Client: How does a binder grip a patch of greasy, flexible methionines edged by polar side chains and exposed backbone? That is the problem posed by my target, an SCP2 domain-containing protein from Gammaproteobacteria.

Target: MANPIIEKLQARFDTSAAQDMDDVFQFLFDDTDDYYLIVKNGNLDVKQGEHDDPSVTLSMSTDTLKGIMNGEVNGMTAFMTGKLKASGNVMLATKLTSLFPTT

Starting minibinder: SLTTTILPLLARLARLEAIVDEQAEENNKVLNKIIKLRKELEEGGGRGAGEIEEEIAKLKAKAMKKNKKYEKHDRAADAVKREIAELRAELAA

Consultant: Two binder helices lie across the target's Met76, Phe79, Met80, Val90 and Met91. However believable, these structures and binding effects are computed, not measured. Substituted residues are always the binder's, and their contact partners the target's. Each variant builds on the working design, and replaces it only if predicted to bind more tightly.

Client: What about isoleucine in place of Arg38 and tryptophan in place of Lys60?

Consultant: Both original residues rest against target Met80 and hydrogen-bond to its backbone; Arg38 also bonds to Phe79's backbone. The variant is predicted to bind far more weakly. No reliable binding arrangement emerges, perhaps because those bonds help position the helices.

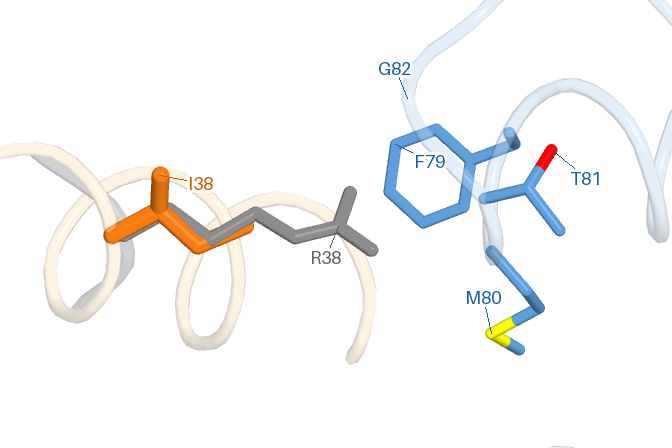
Isoleucine (orange) replaces Arg38 (gray) beside target Phe79 and Met80 (blue). The close-ups each come from a single predicted structure, whose polar contacts are dashed; the text goes by what most predictions agree on, which may be fewer bonds.

Client: Serine in place of Asn27 and arginine in place of Tyr70?

Consultant: Both originals lean on target Met91. Predicted binding is weaker. The replacements still reach Met91, so the contacts leave this unexplained.

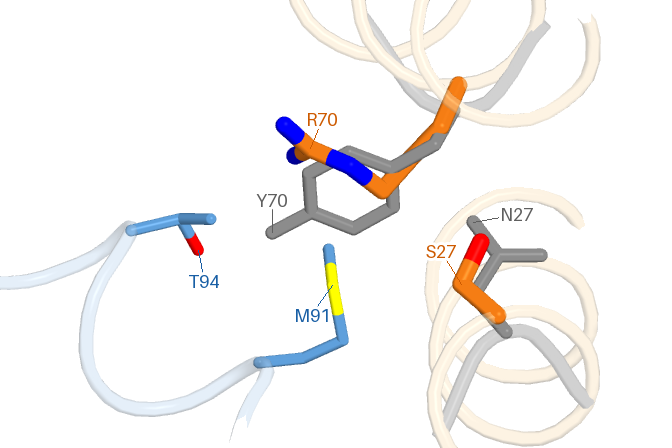
Ser27 and Arg70 appear with target Met91 and Thr94.

Client: Tyrosine in place of Ala24, glutamine in place of Asn28 and methionine in place of Arg38?

Consultant: Ala24 grazes target Met91, Asn28 bonds to Asn89 and the Val90 and Met91 backbone, and Arg38 holds Phe79 and Met80. This variant is predicted to bind more weakly. Tyr24 and Gln28 both make hydrogen bonds, but Met38 loses steady contact, which may outweigh them.

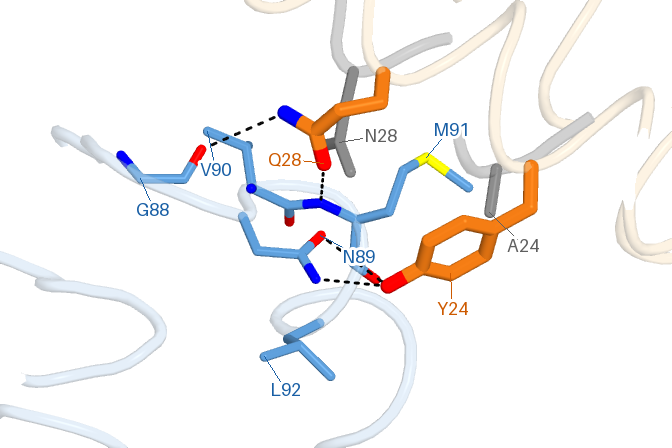
Tyr24 and Gln28 appear with target Gly88 through Leu92.

Client: Methionine in place of Asn32, tyrosine in place of Ile34 and valine in place of Tyr70?

Consultant: Asn32 skims target Gly88 and Val90, Ile34 meets Phe79, and Tyr70 meets Met91. Much weaker binding is predicted. The complex is too uncertain to assign a cause.

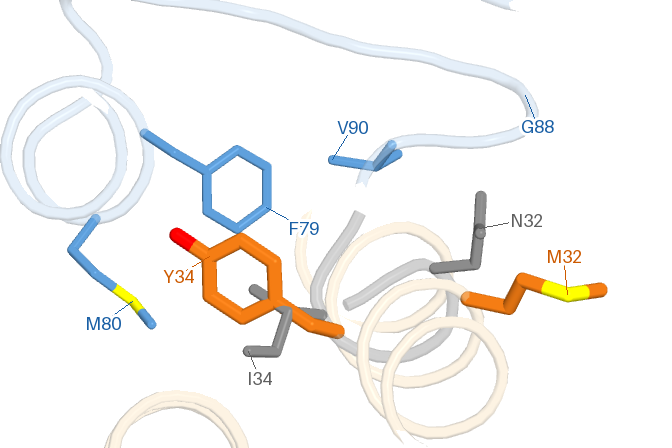
Met32 and Tyr34 appear with target Phe79, Gly88 and Val90.

Client: Phenylalanine in place of Leu31 and alanine in place of Ile35?

Consultant: Leu31 nestles among target Met76, Phe79, Val90 and Met91, while Ile35 covers Phe79. The pair is predicted to bind more weakly. Phe31 keeps those partners and binder Glu42 gains a salt bridge to Lys85, but Ala35 falls short of Phe79, plausibly leaving that ring less buried.

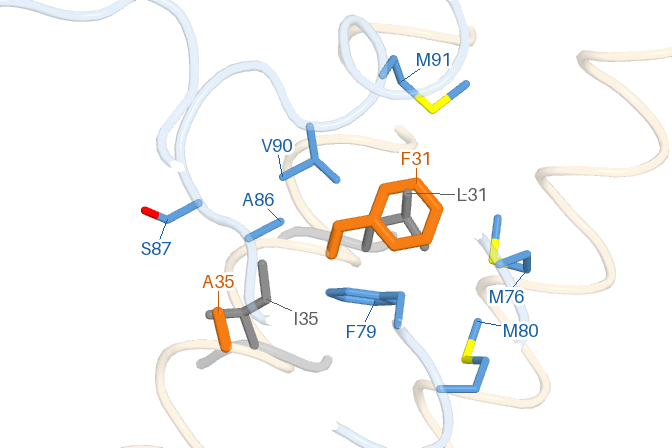
Phe31 and Ala35 appear with target Phe79, Ala86 and Val90.

Client: Tyrosine in place of Arg38 and valine in place of Lys60?

Consultant: The originals donate hydrogen bonds to the target backbone around Met80. Modelled binding weakens sharply. No dependable placement remains; presumably neither replacement mimics a long, positive side chain reaching carbonyl oxygens.

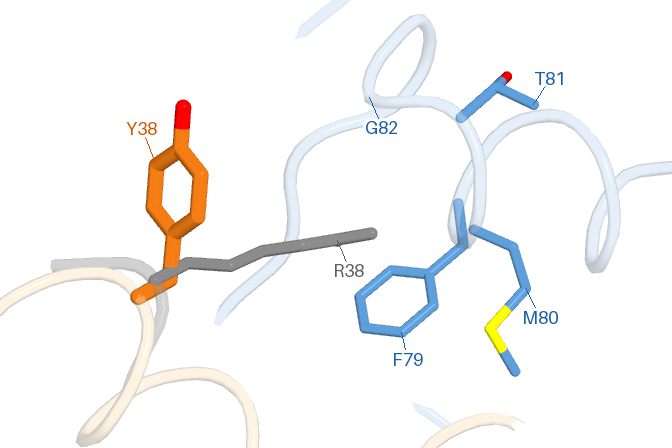
Tyrosine replaces Arg38 beside target Phe79 and Met80.

Client: Isoleucine in place of Arg38, phenylalanine in place of Lys60 and methionine in place of Ala63?

Consultant: All three originals touch target Met80, Ala63 only faintly. The variant is predicted to bind far more weakly. Its position is unresolved, suggesting that extra hydrophobic bulk cannot replace the backbone bonds.

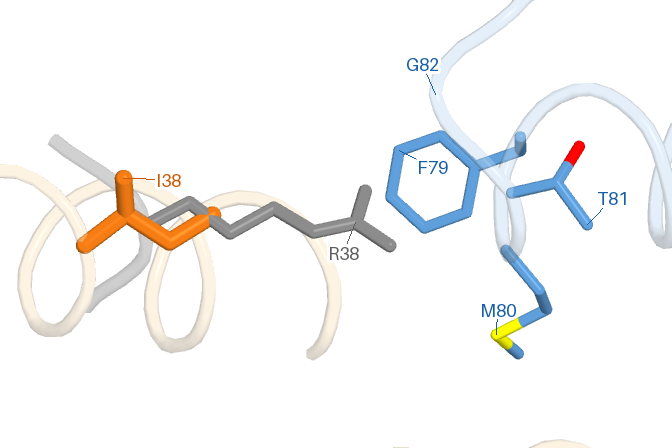
Isoleucine replaces Arg38 near target Phe79 through Gly82.

Client: Tryptophan in place of Ala24 and methionine in place of Ile35?

Consultant: Ala24 brushes target Met91, and Ile35 lies against Phe79. Predicted binding is about the same. Trp24 bonds to Asn89 and spreads over Met91, Leu92 and Lys95, while Met35 touches Phe79 and Lys85. More contact apparently need not help.

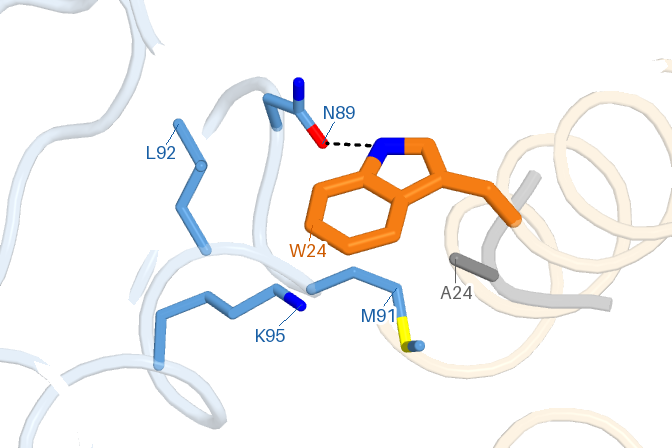
Tryptophan replaces Ala24 near target Asn89, Met91, Leu92 and Lys95.

Client: Serine in place of Ala24, histidine in place of Asn32 and phenylalanine in place of Asn67?

Consultant: Ala24 and Asn32 hardly reach the target's Gly88 to Met91 stretch, and Asn67 rests on Met76. This variant is predicted to bind more tightly and becomes the working design. Ser24 stays marginal, His32 bonds to Gly88's backbone, and Phe67 contacts Met76, Met91 and Thr94. An aromatic ring probably suits methionines better than an amide does, though no substitution can be credited alone.

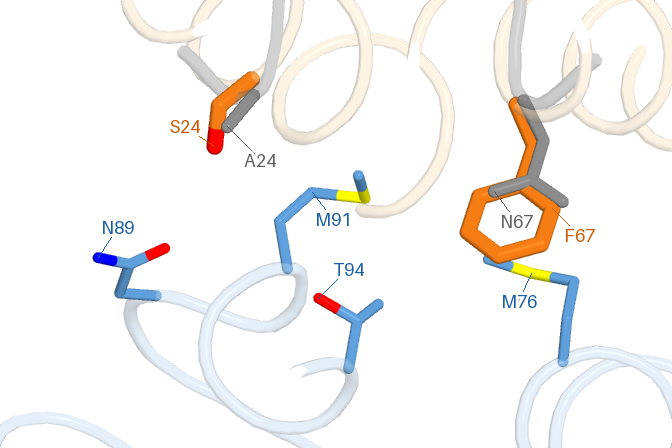
Ser24 and Phe67 appear with target Met76, Met91 and Thr94.

Client: Asparagine in place of Ser24, aspartate in place of His32 and arginine in place of Lys60?

Consultant: Ser24 grazes target Met91; His32 and Lys60 bond to the backbone at Gly88 and Met80, respectively. Weaker binding is expected. Asn24 and Arg60 preserve their contacts, but Asp32 loses the bond, probably because a carboxylate cannot donate one.

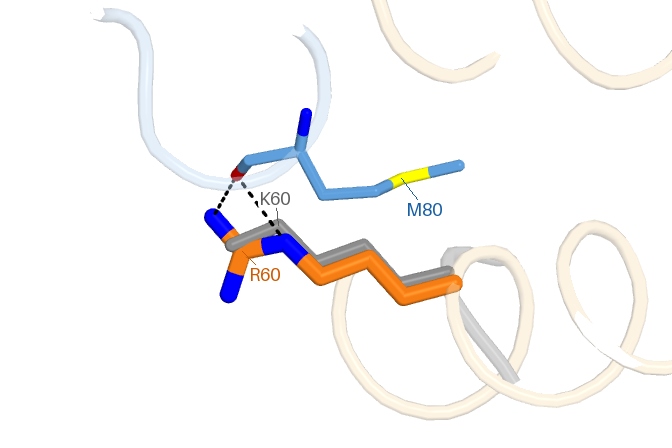
Arginine replaces Lys60 beside target Met80.

Client: Valine in place of Asn28, aspartate in place of Leu31 and tyrosine in place of Phe67?

Consultant: Asn28 bonds along target Asn89 to Met91, while Leu31 and Phe67 both cover Met76 and Met91. Predicted binding is far weaker. No convincing complex forms. Burying a charge and removing Asn28's amide could both be costly.

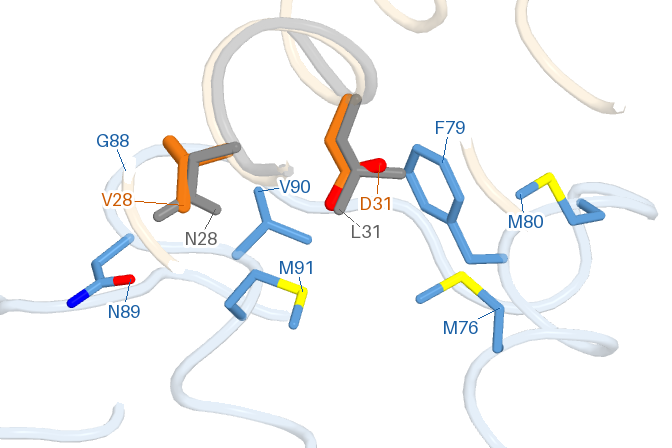
Val28 and Asp31 appear with target Phe79, Asn89 and Met91.

Client: Histidine in place of Asn27, proline in place of Glu42 and isoleucine in place of Lys60?

Consultant: Asn27 meets target Met91, Glu42 skims Lys85, and Lys60 holds Met80. The combination is predicted to bind much more weakly. Its placement is uncertain; proline may disrupt the helix, and isoleucine cannot supply lysine's hydrogen bond.

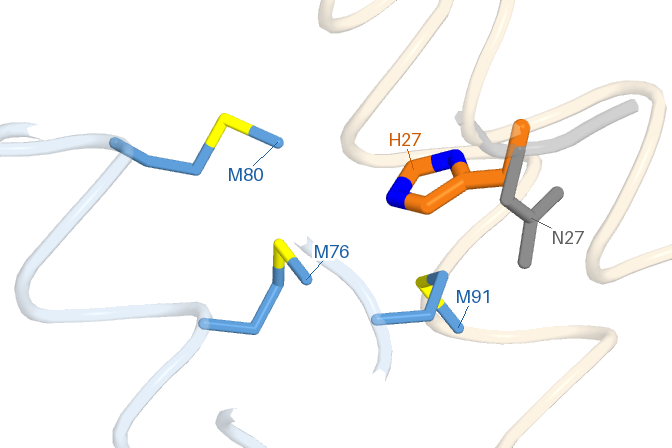
Histidine replaces Asn27, shown with target Met76, Met80 and Met91.

Client: Phenylalanine in place of Leu31, tyrosine in place of Ile35 and leucine in place of Met64?

Consultant: Leu31 fills the patch's centre, Ile35 touches target Phe79, and Met64 spans Met76 and Met80. Computed binding hardly changes. Phe31 and Leu64 keep those partners, while Tyr35 shifts to Ser87. Binder His32 and Arg38 each lose a backbone bond, perhaps offset by new packing from Ser24 and Arg38.

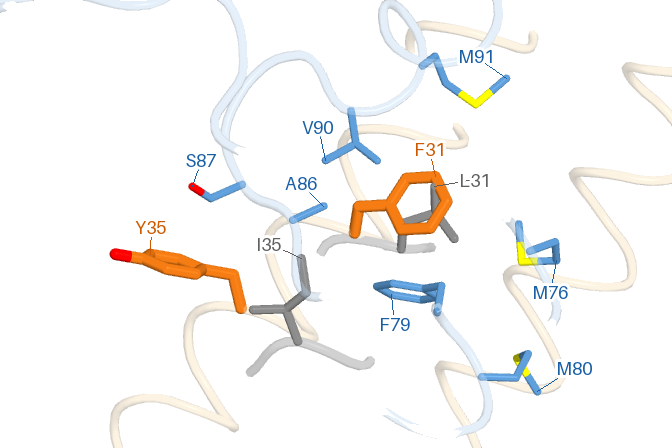
Phe31 and Tyr35 appear with target Phe79, Ser87 and Val90.

Client: Glycine in place of Ala63 and arginine in place of Lys81?

Consultant: Ala63 just reaches target Met80, and Lys81 has no lasting partner. The variant is predicted to bind about as tightly. Neither replacement alters those contacts.

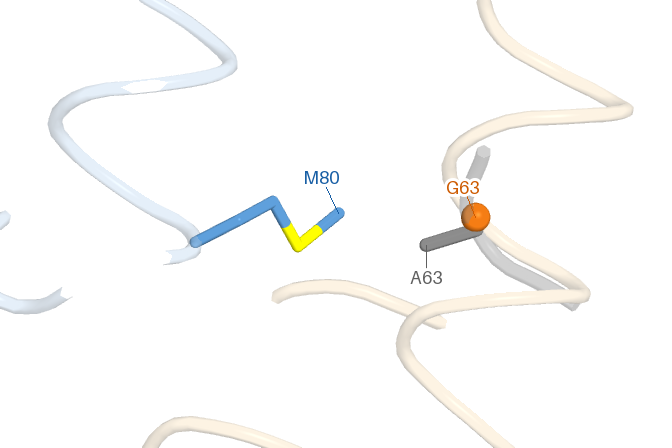
Glycine replaces Ala63 near target Met80.

Client: Arginine in place of both Glu22 and Glu55, and glutamate in place of Ala85?

Consultant: None of the originals steadily touches the target. Predicted binding stays level. The replacements also lack partners, which probably explains why the charge changes are tolerated.

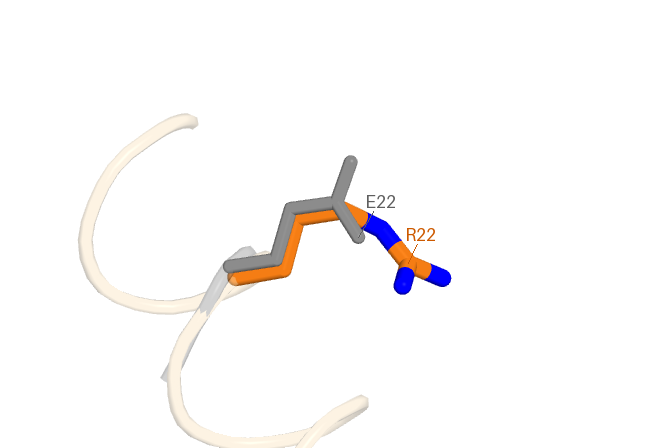
Arginine replaces Glu22, with no target residue nearby.

Client: Alanine in place of Leu31 and leucine in place of Ile35?

Consultant: Both originals press on target Phe79, Leu31 also on Met76, Val90 and Met91. The pair is predicted to bind far more weakly. Leu35 retains Phe79, but Ala31 loses both methionines and binder Ile34 slips off Phe79. Alanine likely leaves a central hollow.

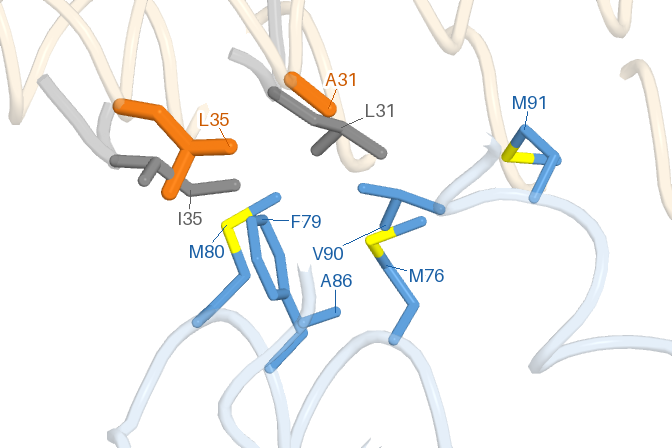
Ala31 and Leu35 appear with target Met76, Phe79 and Met91.

Client: Alanine in place of His32, glutamine in place of Glu42 and valine in place of Lys60?

Consultant: His32 and Lys60 bond to target backbone, and Glu42 brushes Lys85. Modelled binding weakens. Ala32 and Gln42 lack steady partners, Val60 merely lies against Met80, and binder Met64 loses Met76. The missing hydrogen bonds may matter more than binder Ala63's closer contact with Met80.

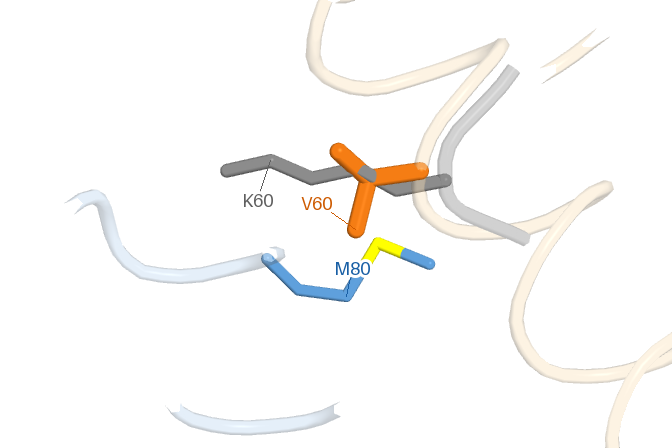
Valine replaces Lys60 beside target Met80.

Client: Asparagine in place of Glu17 and leucine in place of Asp78?

Consultant: Neither acid has a steady target partner. The variant is predicted to bind more tightly, making it the working design. Leu78 settles on target Ala17, and Asn17 grazes Asp20. Binder Lys81 now bonds to Gln19's backbone, and binder Arg82 forms a salt bridge with Asp14, although Arg38 and Phe67 lose some packing. Shedding negative charge may let the binder approach this acidic edge.

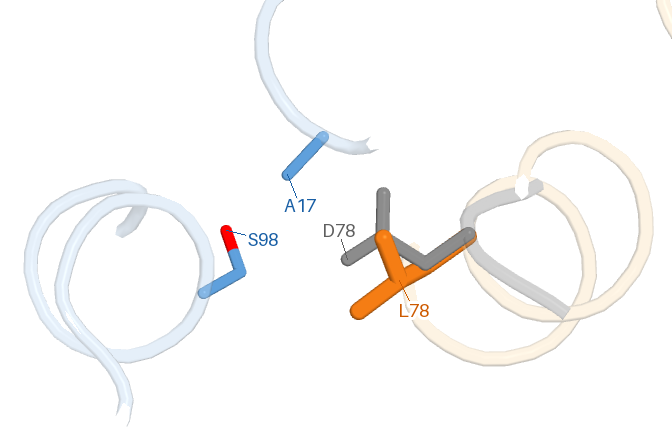
Leucine replaces Asp78 near target Ala17 and Ser98.

Client: Glutamine in place of Arg75, arginine in place of Lys81 and glutamate in place of Ala85?

Consultant: Arg75 lacks a steady partner, Lys81 bonds to target Gln19, and Ala85 skims Ser16. Predicted binding is essentially unchanged. Gln75 stays free, Glu85 bonds to Ser16, and Arg81 trades its backbone bond for a salt bridge with Asp20, which binder Asn17 also engages. Such polar contacts may only repay the cost of displacing water.

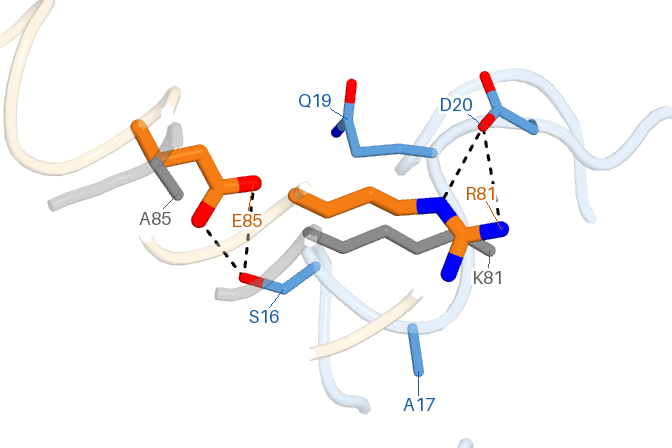
Arg81 and Glu85 appear with target Ser16, Gln19 and Asp20.

Client: Which design comes out best?

Consultant: The one carrying Asn17, Ser24, His32, Phe67 and Leu78. It is predicted to bind more tightly than the start, with a confidently modelled interface.

Final design: SLTTTILPLLARLARLNAIVDEQSEENNKVLHKIIKLRKELEEGGGRGAGEIEEEIAKLKAKAMKKFKKYEKHDRAALAVKREIAELRAELAA

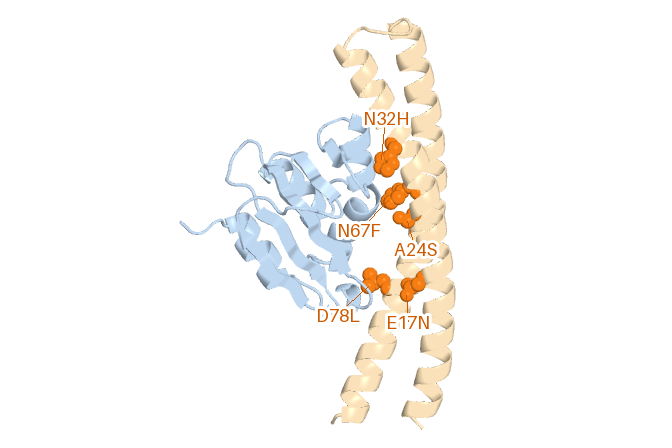
The final complex shows the target in pale blue and the binder in pale orange, with substituted side chains as orange spheres.

Client: So what does this target want?

Consultant: The predictions favor a hydrophobic centre ringed by hydrogen-bond donors. On the binder, that means a substantial nonpolar residue at 31, with Ile34 and Ile35 over target Phe79, Met64 and Phe67 over Met76, and Tyr70 over Met91. Around them, binder Asn28, His32, Arg38 and Lys60 reach exposed target backbone. At the acidic edge, they favor uncharged Asn17 and nonpolar Leu78 alongside the binder's positive Lys81 and Arg82.

Because the substitutions come in groups, these individual roles are inferences. Still, the predictions argue against shrinking or charging position 31, giving up the donor at 32, or trading Arg38 and Lys60 for hydrophobic residues simply because a methionine lies nearby.